Side-chain swaps in an antibody Fv designed against ComEA

The target is competence protein ComEA from Alphaproteobacteria: MIDLNAATAEELDSVPMLKGHGFEIVRYREERGRFTSLRQLDEVPGLSGKTDGVSDRVTVDDQGNPEVRSR

The starting design is an antibody Fv with a heavy and a light chain: VH: QVQLVQSGAEVKKPGASVKVSCKASGYTFTSLAMHWVRQAPGQGLEWMGRIGPYDGDPKYAPRLQDRVTMTRDTSTSTVYMELSSLRSEDTAVYYCARLGFHYDDSRYGFWYWGQGTTVTVSS VL: DVVMTQSPLSLPVTLGQPASISCKSSQSLYYYDEPHGLNWFQQRPGQSPRRLIYKVSNRSSGVPDRFSGSGSGTDFTLKISRVEAEDVGVYYCMQDFNPIKTFGQGTRLEIK

In silico complex, binder last:
Amino acid sequence: MIDLNAATAEELDSVPMLKGHGFEIVRYREERGRFTSLRQLDEVPGLSGKTDGVSDRVTVDDQGNPEVRSR
Amino acid sequence: QVQLVQSGAEVKKPGASVKVSCKASGYTFTSLAMHWVRQAPGQGLEWMGRIGPYDGDPKYAPRLQDRVTMTRDTSTSTVYMELSSLRSEDTAVYYCARLGFHYDDSRYGFWYWGQGTTVTVSS
Amino acid sequence: DVVMTQSPLSLPVTLGQPASISCKSSQSLYYYDEPHGLNWFQQRPGQSPRRLIYKVSNRSSGVPDRFSGSGSGTDFTLKISRVEAEDVGVYYCMQDFNPIKTFGQGTRLEIK
């Protein structure tokens, strides 16, 4: 499970639905603040409507992410 | 229009502190990070750090992290950079700068810059 | 820290002639299928810096087409096809690939 708030761009790109967008995800959290839900990925340039199934692969802080999956 | 307006020039003695302000207008202040860049006389640009949006989670350049503090005042749309234990080498122009909005090309590099604040450290 | 190294540091040019500025990074700025995170700034005497080029080769709005950027990996170039008097100033590359941003030392362009 990859943490949206701690992962490198390369680690984020290892997630199929995020491939090629890791740089913009890291930039989003640095300039716009930490993710509190997976739905915020739709605000990242290039990712709107492309994040189906992402909860199987990525997580945020448990307090902030209702879609966090156990392994 | 986005504008970044900085406080006026400062003259300080070694060992003192300086606090430079940057007032933002023309956008939702709390939604974007603010960066600080300085430039010593005849020298290049040095990134000092940034203060994050909303509650202001800072990130500092490693060379300065023990002397720099960045804060914000949402009620006045103002960010602050404070540098302590001043040395003559801290004599510089200090700029605030930020990216543009995430949905256009201004989101790369620093699109908006303040006018700069001259800080002179001399005995 | 990603170290950015510019050359030359001083660049006297005759009006109307081309100019070329090199910038090298200590680590690759190539991201996936394209170079990223390399920007060029111009600082005219007495002014704040302004962005000329972003993402290696994209001109900012209002920048004349005589300015162009190129490069990949660790080696980047800013070119001015025909230098004009208004181009006098200092030029900086900057990487924003890393959350900790770093600038090159600057290249001072002068008309000789």
């Amino acid at each position: 499970m990859i943490d949206l708030n701690a992962a490198t761009a390369e680690e984020l790109d290892s997630v199929p639905m995020l491939k090629g967008h890791g740089f913009e995800i890291v930039r989003y959290r640095e300039e716009r603040g930490r993710f509190t839900s997976l739905r915020q990925l739709d605000e990242v340039p290039g990712l709107s409507g492309k994040t189906d199934g992402v909860s199987d692969r990525v997580t945020v802080d448990d307090q902030g992410n209702p879609e966090v999956r156990s392994r | 229009q986005v504008q970044l307006v900085q406080s006026g020039a400062e003259v300080k003695k070694p060992g003192a502190s300086v606090k430079v302000s940057c007032k933002a207008s023309g956008y939702t202040f709390t939604s974007l990070a603010m960066h600080w860049v300085r430039q010593a006389p005849g020298q290049g640009l040095e990134w000092m750090g940034r203060i994050g949006p909303y509650d202001g989670d800072p990130k500092y350049a490693p060379r300065l992290q023990d002397r720099v503090t960045m804060t914000r005042d949402t009620s006045t749309s103002t960010v602050y950079m404070e540098l302590s234990s001043l040395r003559s080498e801290d004599t510089a122009v200090y700029y605030c700068a930020r990216l543009g909005f995430h949905y256009d090309d201004s989101r790369y590099g620093f699109w908006y810059w303040g006018q700069g604040t001259t800080v002179t450290v001399s005995s | 820290d990603v170290v950015m190294t510019q050359s030359p540091l001083s660049l006297p040019v005759t009006l109307g002639q081309p100019a070329s500025i090199s910038c090298k990074s200590s680590q690759s700025l190539y991201y996936y299928d394209e170079p990223h995170g390399l920007n060029w700034f111009q600082q005219r005497p007495g002014q704040s810096p302004r962005r000329l080029i972003y993402k290696v080769s994209n001109r900012s709005s209002g920048v004349p087409d005589r300015f162009s950027g190129s490069g990949s990996g660790t080696d980047f170039t800013l070119k001015i096809s025909r230098v004009e008097a208004e181009d006098v100033g200092v030029y900086y590359c900057m990487q924003d690939f890393n959350p900790i941003k770093t600038f090159g030392q600057g290249t001072r362009l002068e008309i000789k």

Numbering is sequential along each chain shown. The site centres on a helical stretch of the target that presents F23, E24, R27, Y28, E30, E31 and R32. The light chain covers the end around target F23, along with nearby D13, K19 and G20. The heavy chain covers the end around target E31 and reaches P45, and both chains meet target R27.

Nothing is measured in a lab: the structures are computed, and each outcome comes from rating a predicted interface. Each step is compared with the incumbent, the best design so far.

Step 1 is light F97Y, and it ranks about level with the starting design. Phenylalanine at this CDR-L3 position rests against target F23, and tyrosine does the same. The added hydroxyl appears to contribute little to a contact between aromatic rings, and the swap is not kept.

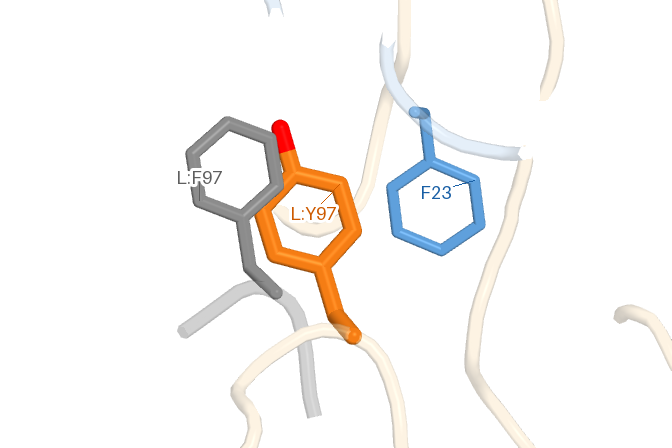
Light F97Y beside target F23, with the old side chain in gray, the new one in orange and the target in blue. Here and below, any dashes link polar atoms that lie close in one sampled model; the text goes by what most predictions agree on, which may be fewer bonds.

Step 2 pairs light Y31H with light P99N, and the design underperforms in silico. In CDR-L1, light Y31 lies against target A9, D13, G22 and F23, hydrogen bonding to D13 and to the backbone of G22 and F23. Light P99, in CDR-L3, only grazes target E30. The variant cannot be placed reliably on the target, so its contacts are unknown. A shorter ring or a loop loosened by the loss of proline could be responsible. Both swaps are dropped.

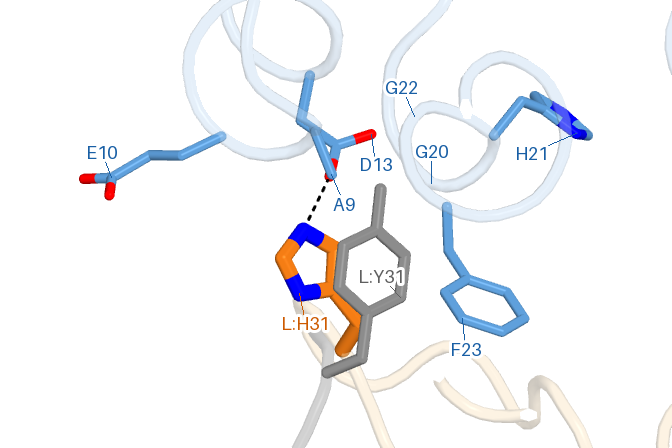
Light Y31H with target A9, E10, D13 and G20 through F23.

In step 3, light Y31T and light D96E together leave the ranking about the same. Threonine gives up the tyrosine's hydrogen bonds and just brushes target G20. In CDR-L3, light D96 has a salt bridge with target R27, whereas the longer glutamate makes only faint contact with target F23 and R27. The contacts do not explain why these losses cost so little. The incumbent stays.

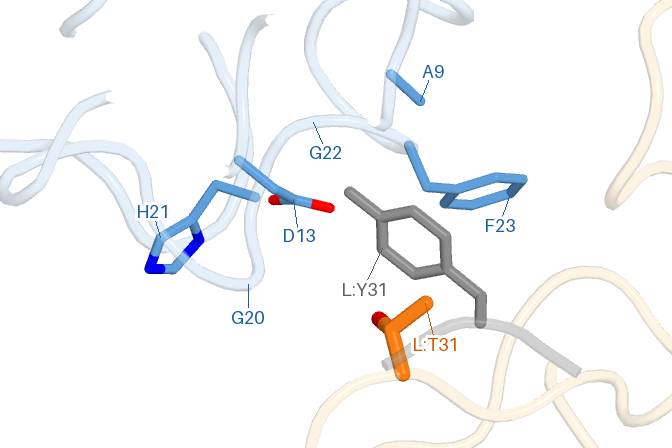
Light Y31T with target A9, D13 and G20 through F23.

Step 4 combines heavy A33K with light Y31Q and ranks lower. Heavy A33, in CDR-H1, sits against target E31, close enough for their backbones to hydrogen bond. Lysine might seem a good partner for a glutamate, but there may be no room for it here. The variant has no dependable modelled position, and because it also loses the light Y31 ring, neither swap can be singled out. Neither is kept.

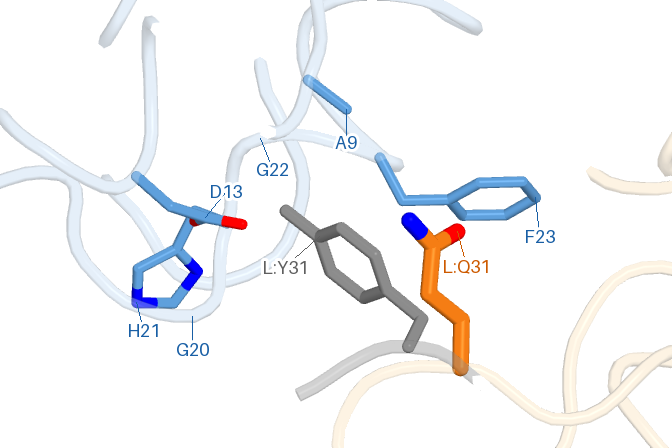
Light Y31Q near target A9, D13, G20, H21, G22 and F23.

Step 5 makes heavy A33L alone, which ranks below the incumbent. Where alanine fits against target E31, the leucine variant yields no trustworthy arrangement of the complex. Both larger side chains tried here accompany a decline, which suggests that the close backbone approach needs a small residue. Alanine remains.

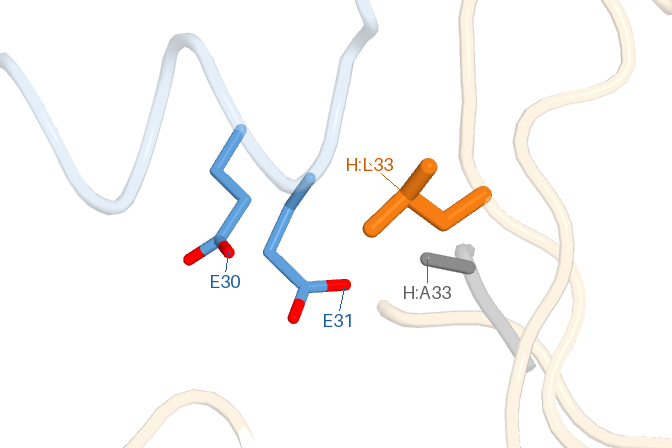
Heavy A33L beside target E30 and E31.

Step 6, heavy H102F, outperforms the incumbent in silico by a wide margin. The histidine in CDR-H3 has no consistent contact with the target, but phenylalanine nestles among target R27, Y28, E31, R32 and P45. Although several of these residues are charged, their side chains have hydrocarbon stems, which together with the tyrosine and proline rings can form a nonpolar surface. That surface probably suits phenylalanine better than the more polar histidine. The design with heavy F102 becomes the incumbent.

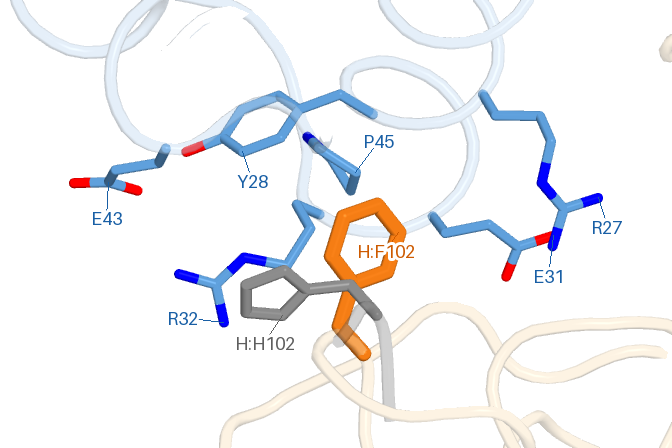
Heavy H102F among target R27, Y28, E31, R32, E43 and P45.

Step 7 brings heavy L99G and light Y32D, and the pair ranks far lower. Heavy L99 in CDR-H3 leans on target E31, which glycine scarcely reaches. Light Y32 in CDR-L1 covers target D13, K19 and G20 and hydrogen bonds to the G20 backbone. Aspartate keeps only a trace of the G20 contact and may be repelled by D13. The Fv also shifts, and although heavy G100 and F101 gain contacts, heavy F102 loses target Y28 and E31. Removing bulk from both chains plausibly unseats the interface, though each swap's share is unknown. Both are discarded.

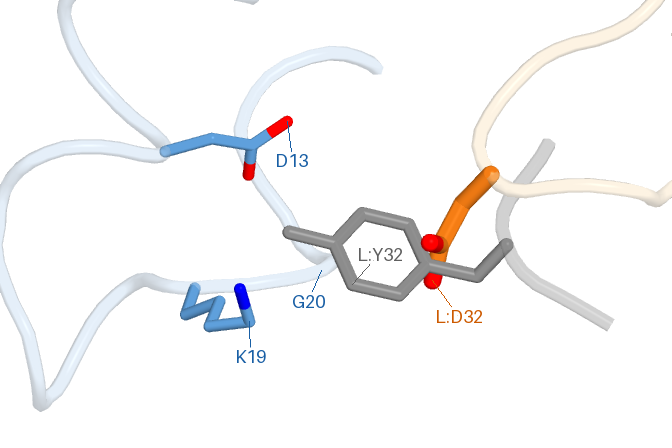
Light Y32D with target D13, K19 and G20.

Step 8 is light Y31L, and its rank is essentially unchanged. The tyrosine's hydrogen bonds to target D13, G22 and F23 disappear, and leucine merely skims target A9, D13 and F23. As in step 3, a residue with many modelled contacts proves replaceable, so contacts alone are an uncertain guide to importance. The incumbent keeps its tyrosine.

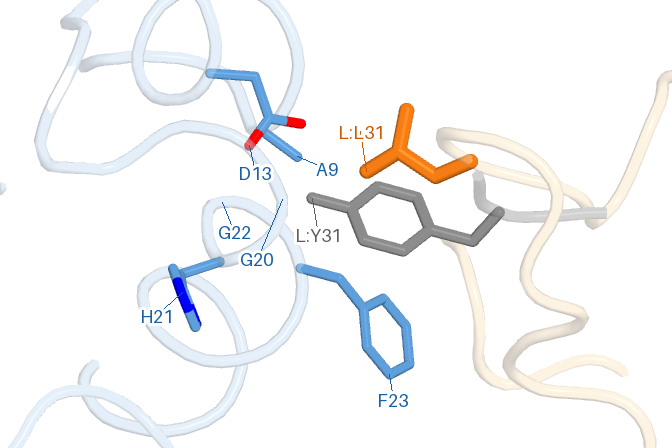
Light Y31L alongside target A9, D13 and G20 through F23.

With heavy R107G and light Y30V, step 9 underperforms heavily in silico. Heavy R107 in CDR-H3 forms a salt bridge with target E24 and touches P45, though it also lies near the like charge of target R27. Glycine retains only the backbone hydrogen bond to R27, and the salt bridge from light D96 to that residue is lost too. Light position 30 makes no lasting contact as either tyrosine or valine. The missing arginine is therefore the likelier cause, but an indirect effect through CDR-L1 cannot be excluded. The incumbent stands.

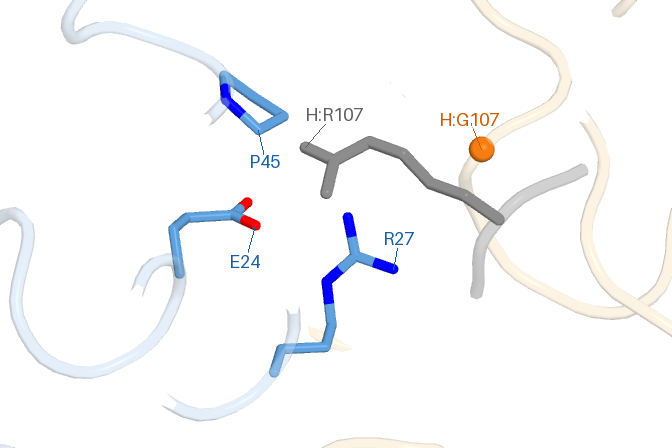
Heavy R107G with target E24, R27 and P45.

Step 10 joins heavy L99I to light G37Q, and the design ranks higher. Isoleucine preserves the leucine's contact with target E31 using a differently branched side chain of the same size. In CDR-L1, glutamine reaches target F23 where glycine had no regular contact, while light F97 loses its own contact with that ring. The gain could come from a better fit at target E31, the new cover for F23, or both. Both swaps join heavy F102 in the incumbent.

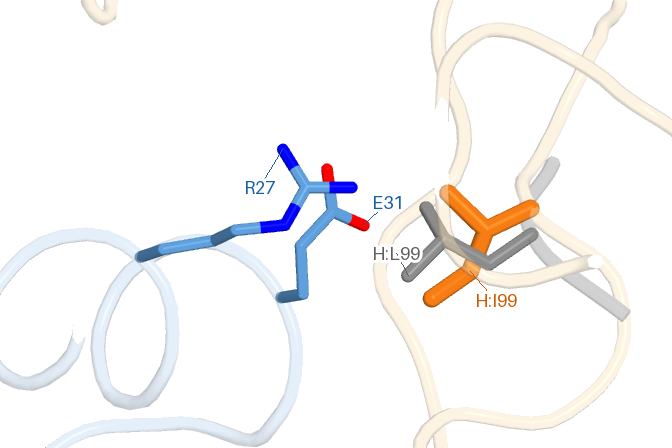
Heavy L99I beside target R27 and E31.

Step 11, light E34R, ranks lower. The glutamate in CDR-L1 has no settled partner on the target, whereas arginine hydrogen bonds to target H21 and the backbone of G20. Across the interface, however, heavy L32 loses target E31, and heavy Y103 loses both target P45 and its hydrogen bond to the E43 backbone. The local gain seems to come at the heavy chain's expense, and this variant is set aside.

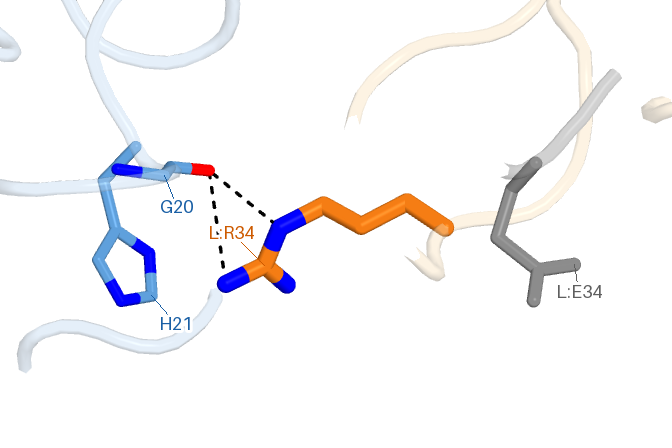
Light E34R with target G20 and H21.

In step 12, heavy Y103I underperforms in silico. This CDR-H3 tyrosine lies against target P45 and hydrogen bonds to target R32 and the backbone of E43. Isoleucine, shorter and without a polar group, holds none of these contacts. A new hydrogen bond from heavy Y108 to target E24 apparently does not compensate. The tyrosine's reach and hydroxyl both look useful, and it stays.

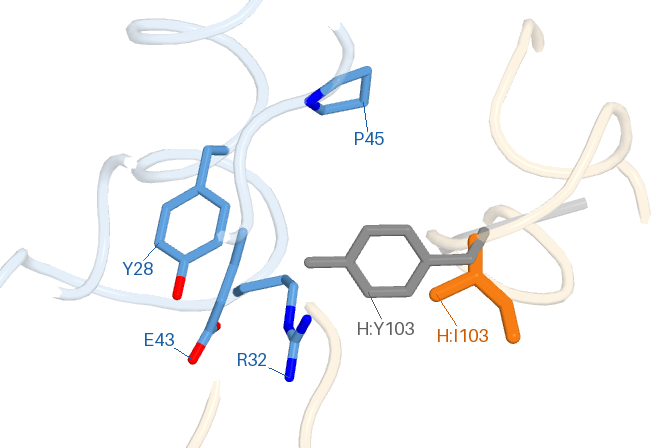
Heavy Y103I among target Y28, R32, E43 and P45.

Step 13 combines light E34R with light H36T and outperforms the incumbent in silico. Arginine again gains a hydrogen bond to the target G20 backbone, while light position 36, also in CDR-L1, has no persistent contact before or after. Elsewhere, heavy K59 meets target E30, light D96 adds a backbone hydrogen bond to target R27, and light F97 returns to target F23. The heavy chain losses of step 11 do not recur.

Since light E34R alone ranks lower against the same incumbent, the threonine makes the difference in this pairing, perhaps by changing how the loop sits. It is not tested alone, so whether it needs the arginine is unknown. Both swaps are carried forward.

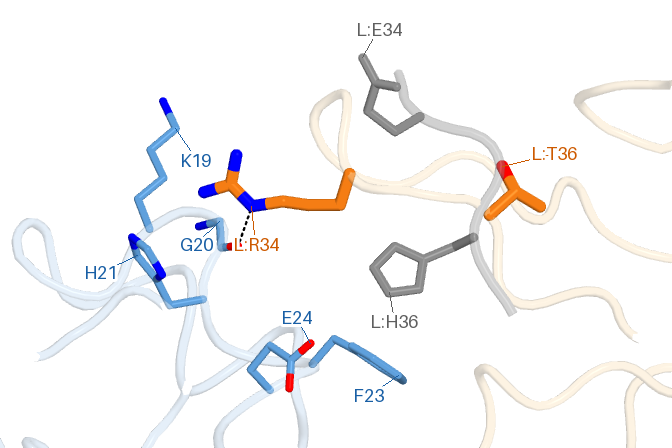
Light E34R and light H36T with target K19, G20, H21, F23 and E24.

Step 14 changes CDR-H1 with heavy S31D and heavy L32Y, and the result ranks far lower. Originally the serine is at the edge of target E31 and the leucine rests against it. Both replacements engage target R32 instead, aspartate through a salt bridge and a backbone hydrogen bond, and tyrosine through packing. Heavy K59 also gains a salt bridge with target E30. Yet heavy F102 loses target E31, and heavy Y103 loses its hydrogen bond to target R32. The new residues may compete with CDR-H3 for that arginine, and neither is retained.

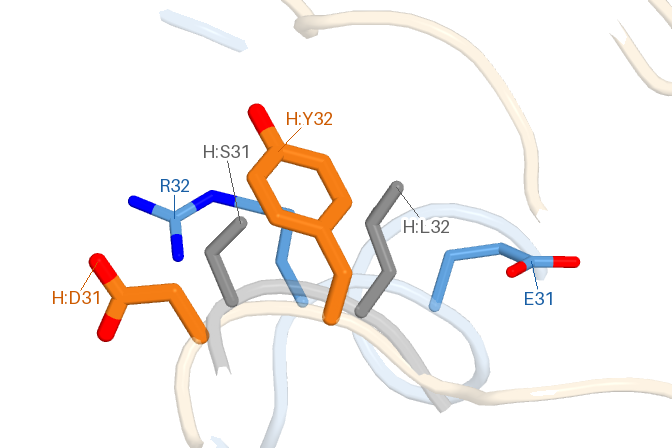
Heavy L32Y and heavy S31D beside target E31 and R32.

Heavy Y54F and heavy D55Y make up step 15, which ranks about even with the incumbent. In CDR-H2, either ring at heavy position 54 makes only glancing contact with target R32. Tyrosine at heavy position 55 lies against target R34, which the aspartate hardly reached. Extra contact at this rim of the site seems to add little, so the incumbent is unchanged.

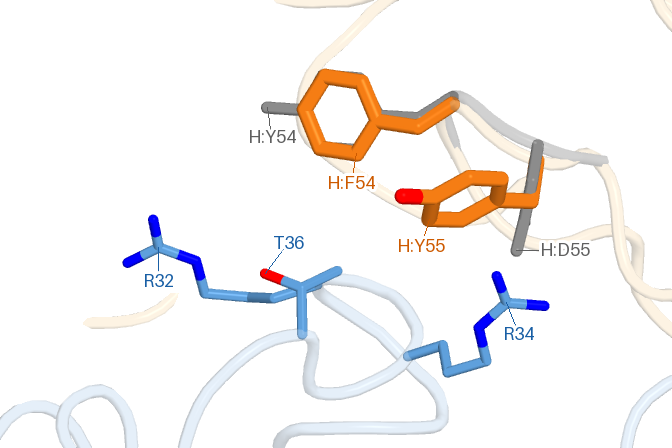
Heavy D55Y and heavy Y54F with target R32, R34 and T36.

Step 16 introduces heavy Y103R and light Y31Q, and it underperforms by a large margin in silico. The swaps remove one tyrosine from target R32, E43 and P45 and another from target D13, G20, G22 and F23. The resulting complex is too uncertain for new contacts to be read. Steps 8 and 12 point toward the heavy swap, which could also bring a positive charge near target R32. Still, both designs containing light Y31Q rank lower, so it may contribute. Both swaps are dropped.

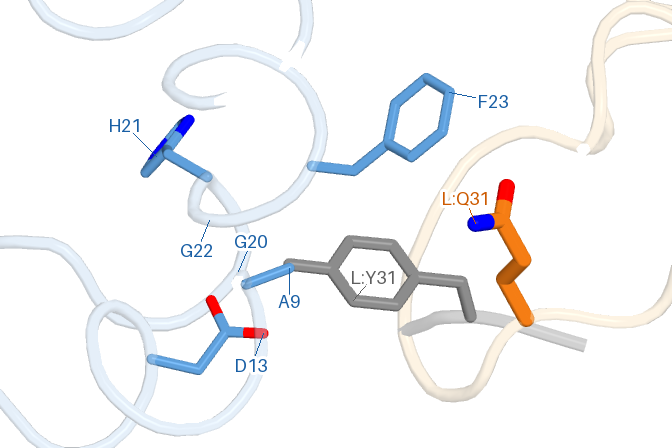
Light Y31Q with target A9, D13 and G20 through F23.

The best design overall is the one from step 13, which ranks far higher than the start and has a confidently predicted interface. It carries heavy L99I and H102F, and light E34R, H36T and G37Q.

Its sequence is: VH: QVQLVQSGAEVKKPGASVKVSCKASGYTFTSLAMHWVRQAPGQGLEWMGRIGPYDGDPKYAPRLQDRVTMTRDTSTSTVYMELSSLRSEDTAVYYCARIGFFYDDSRYGFWYWGQGTTVTVSS VL: DVVMTQSPLSLPVTLGQPASISCKSSQSLYYYDRPTQLNWFQQRPGQSPRRLIYKVSNRSSGVPDRFSGSGSGTDFTLKISRVEAEDVGVYYCMQDFNPIKTFGQGTRLEIK

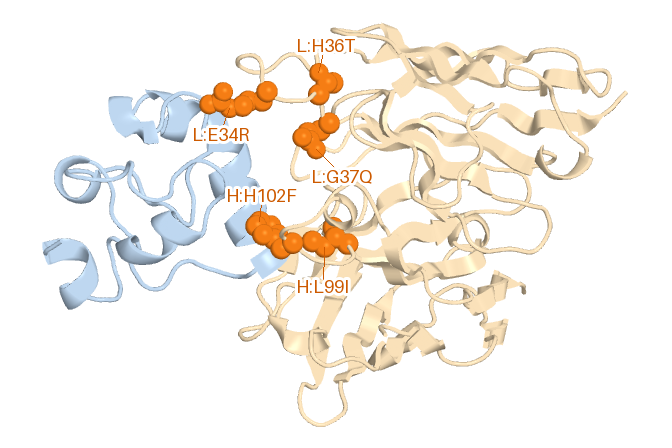
The whole final complex, with the target in pale blue, the binder in pale orange and the side chains that differ from the start as orange spheres.

Against this target, the predictions favor an interface built around CDR-H3. The clearest preference is for phenylalanine at heavy 102, set among target R27, Y28, E31, R32 and P45, with tyrosine at heavy 103 to hydrogen bond beside it. Around target E31 they favor a small residue at heavy 33 and probably a branched hydrophobic one at heavy 99. Complementary charges surround this core: heavy R107 pairs with target E24, heavy R50 with target E30, and light D96 with target R27. Of these, heavy R107 appears important, heavy R50 is untested, and light 96 tolerates glutamate in one pairing.

On the light chain, the favored design covers target F23 with glutamine at 37 and an aromatic ring at 97, keeps tyrosine at 32, and has arginine at 34 only in company with threonine at 36. Light 31 is more forgiving than its contacts suggest. The predictions argue against enlarging heavy 33, replacing heavy Y103 and, on evidence from paired swaps, cutting heavy 99 or 107 down to glycine. They also disfavor new polar contacts that come at the cost of those made by heavy F102 and Y103.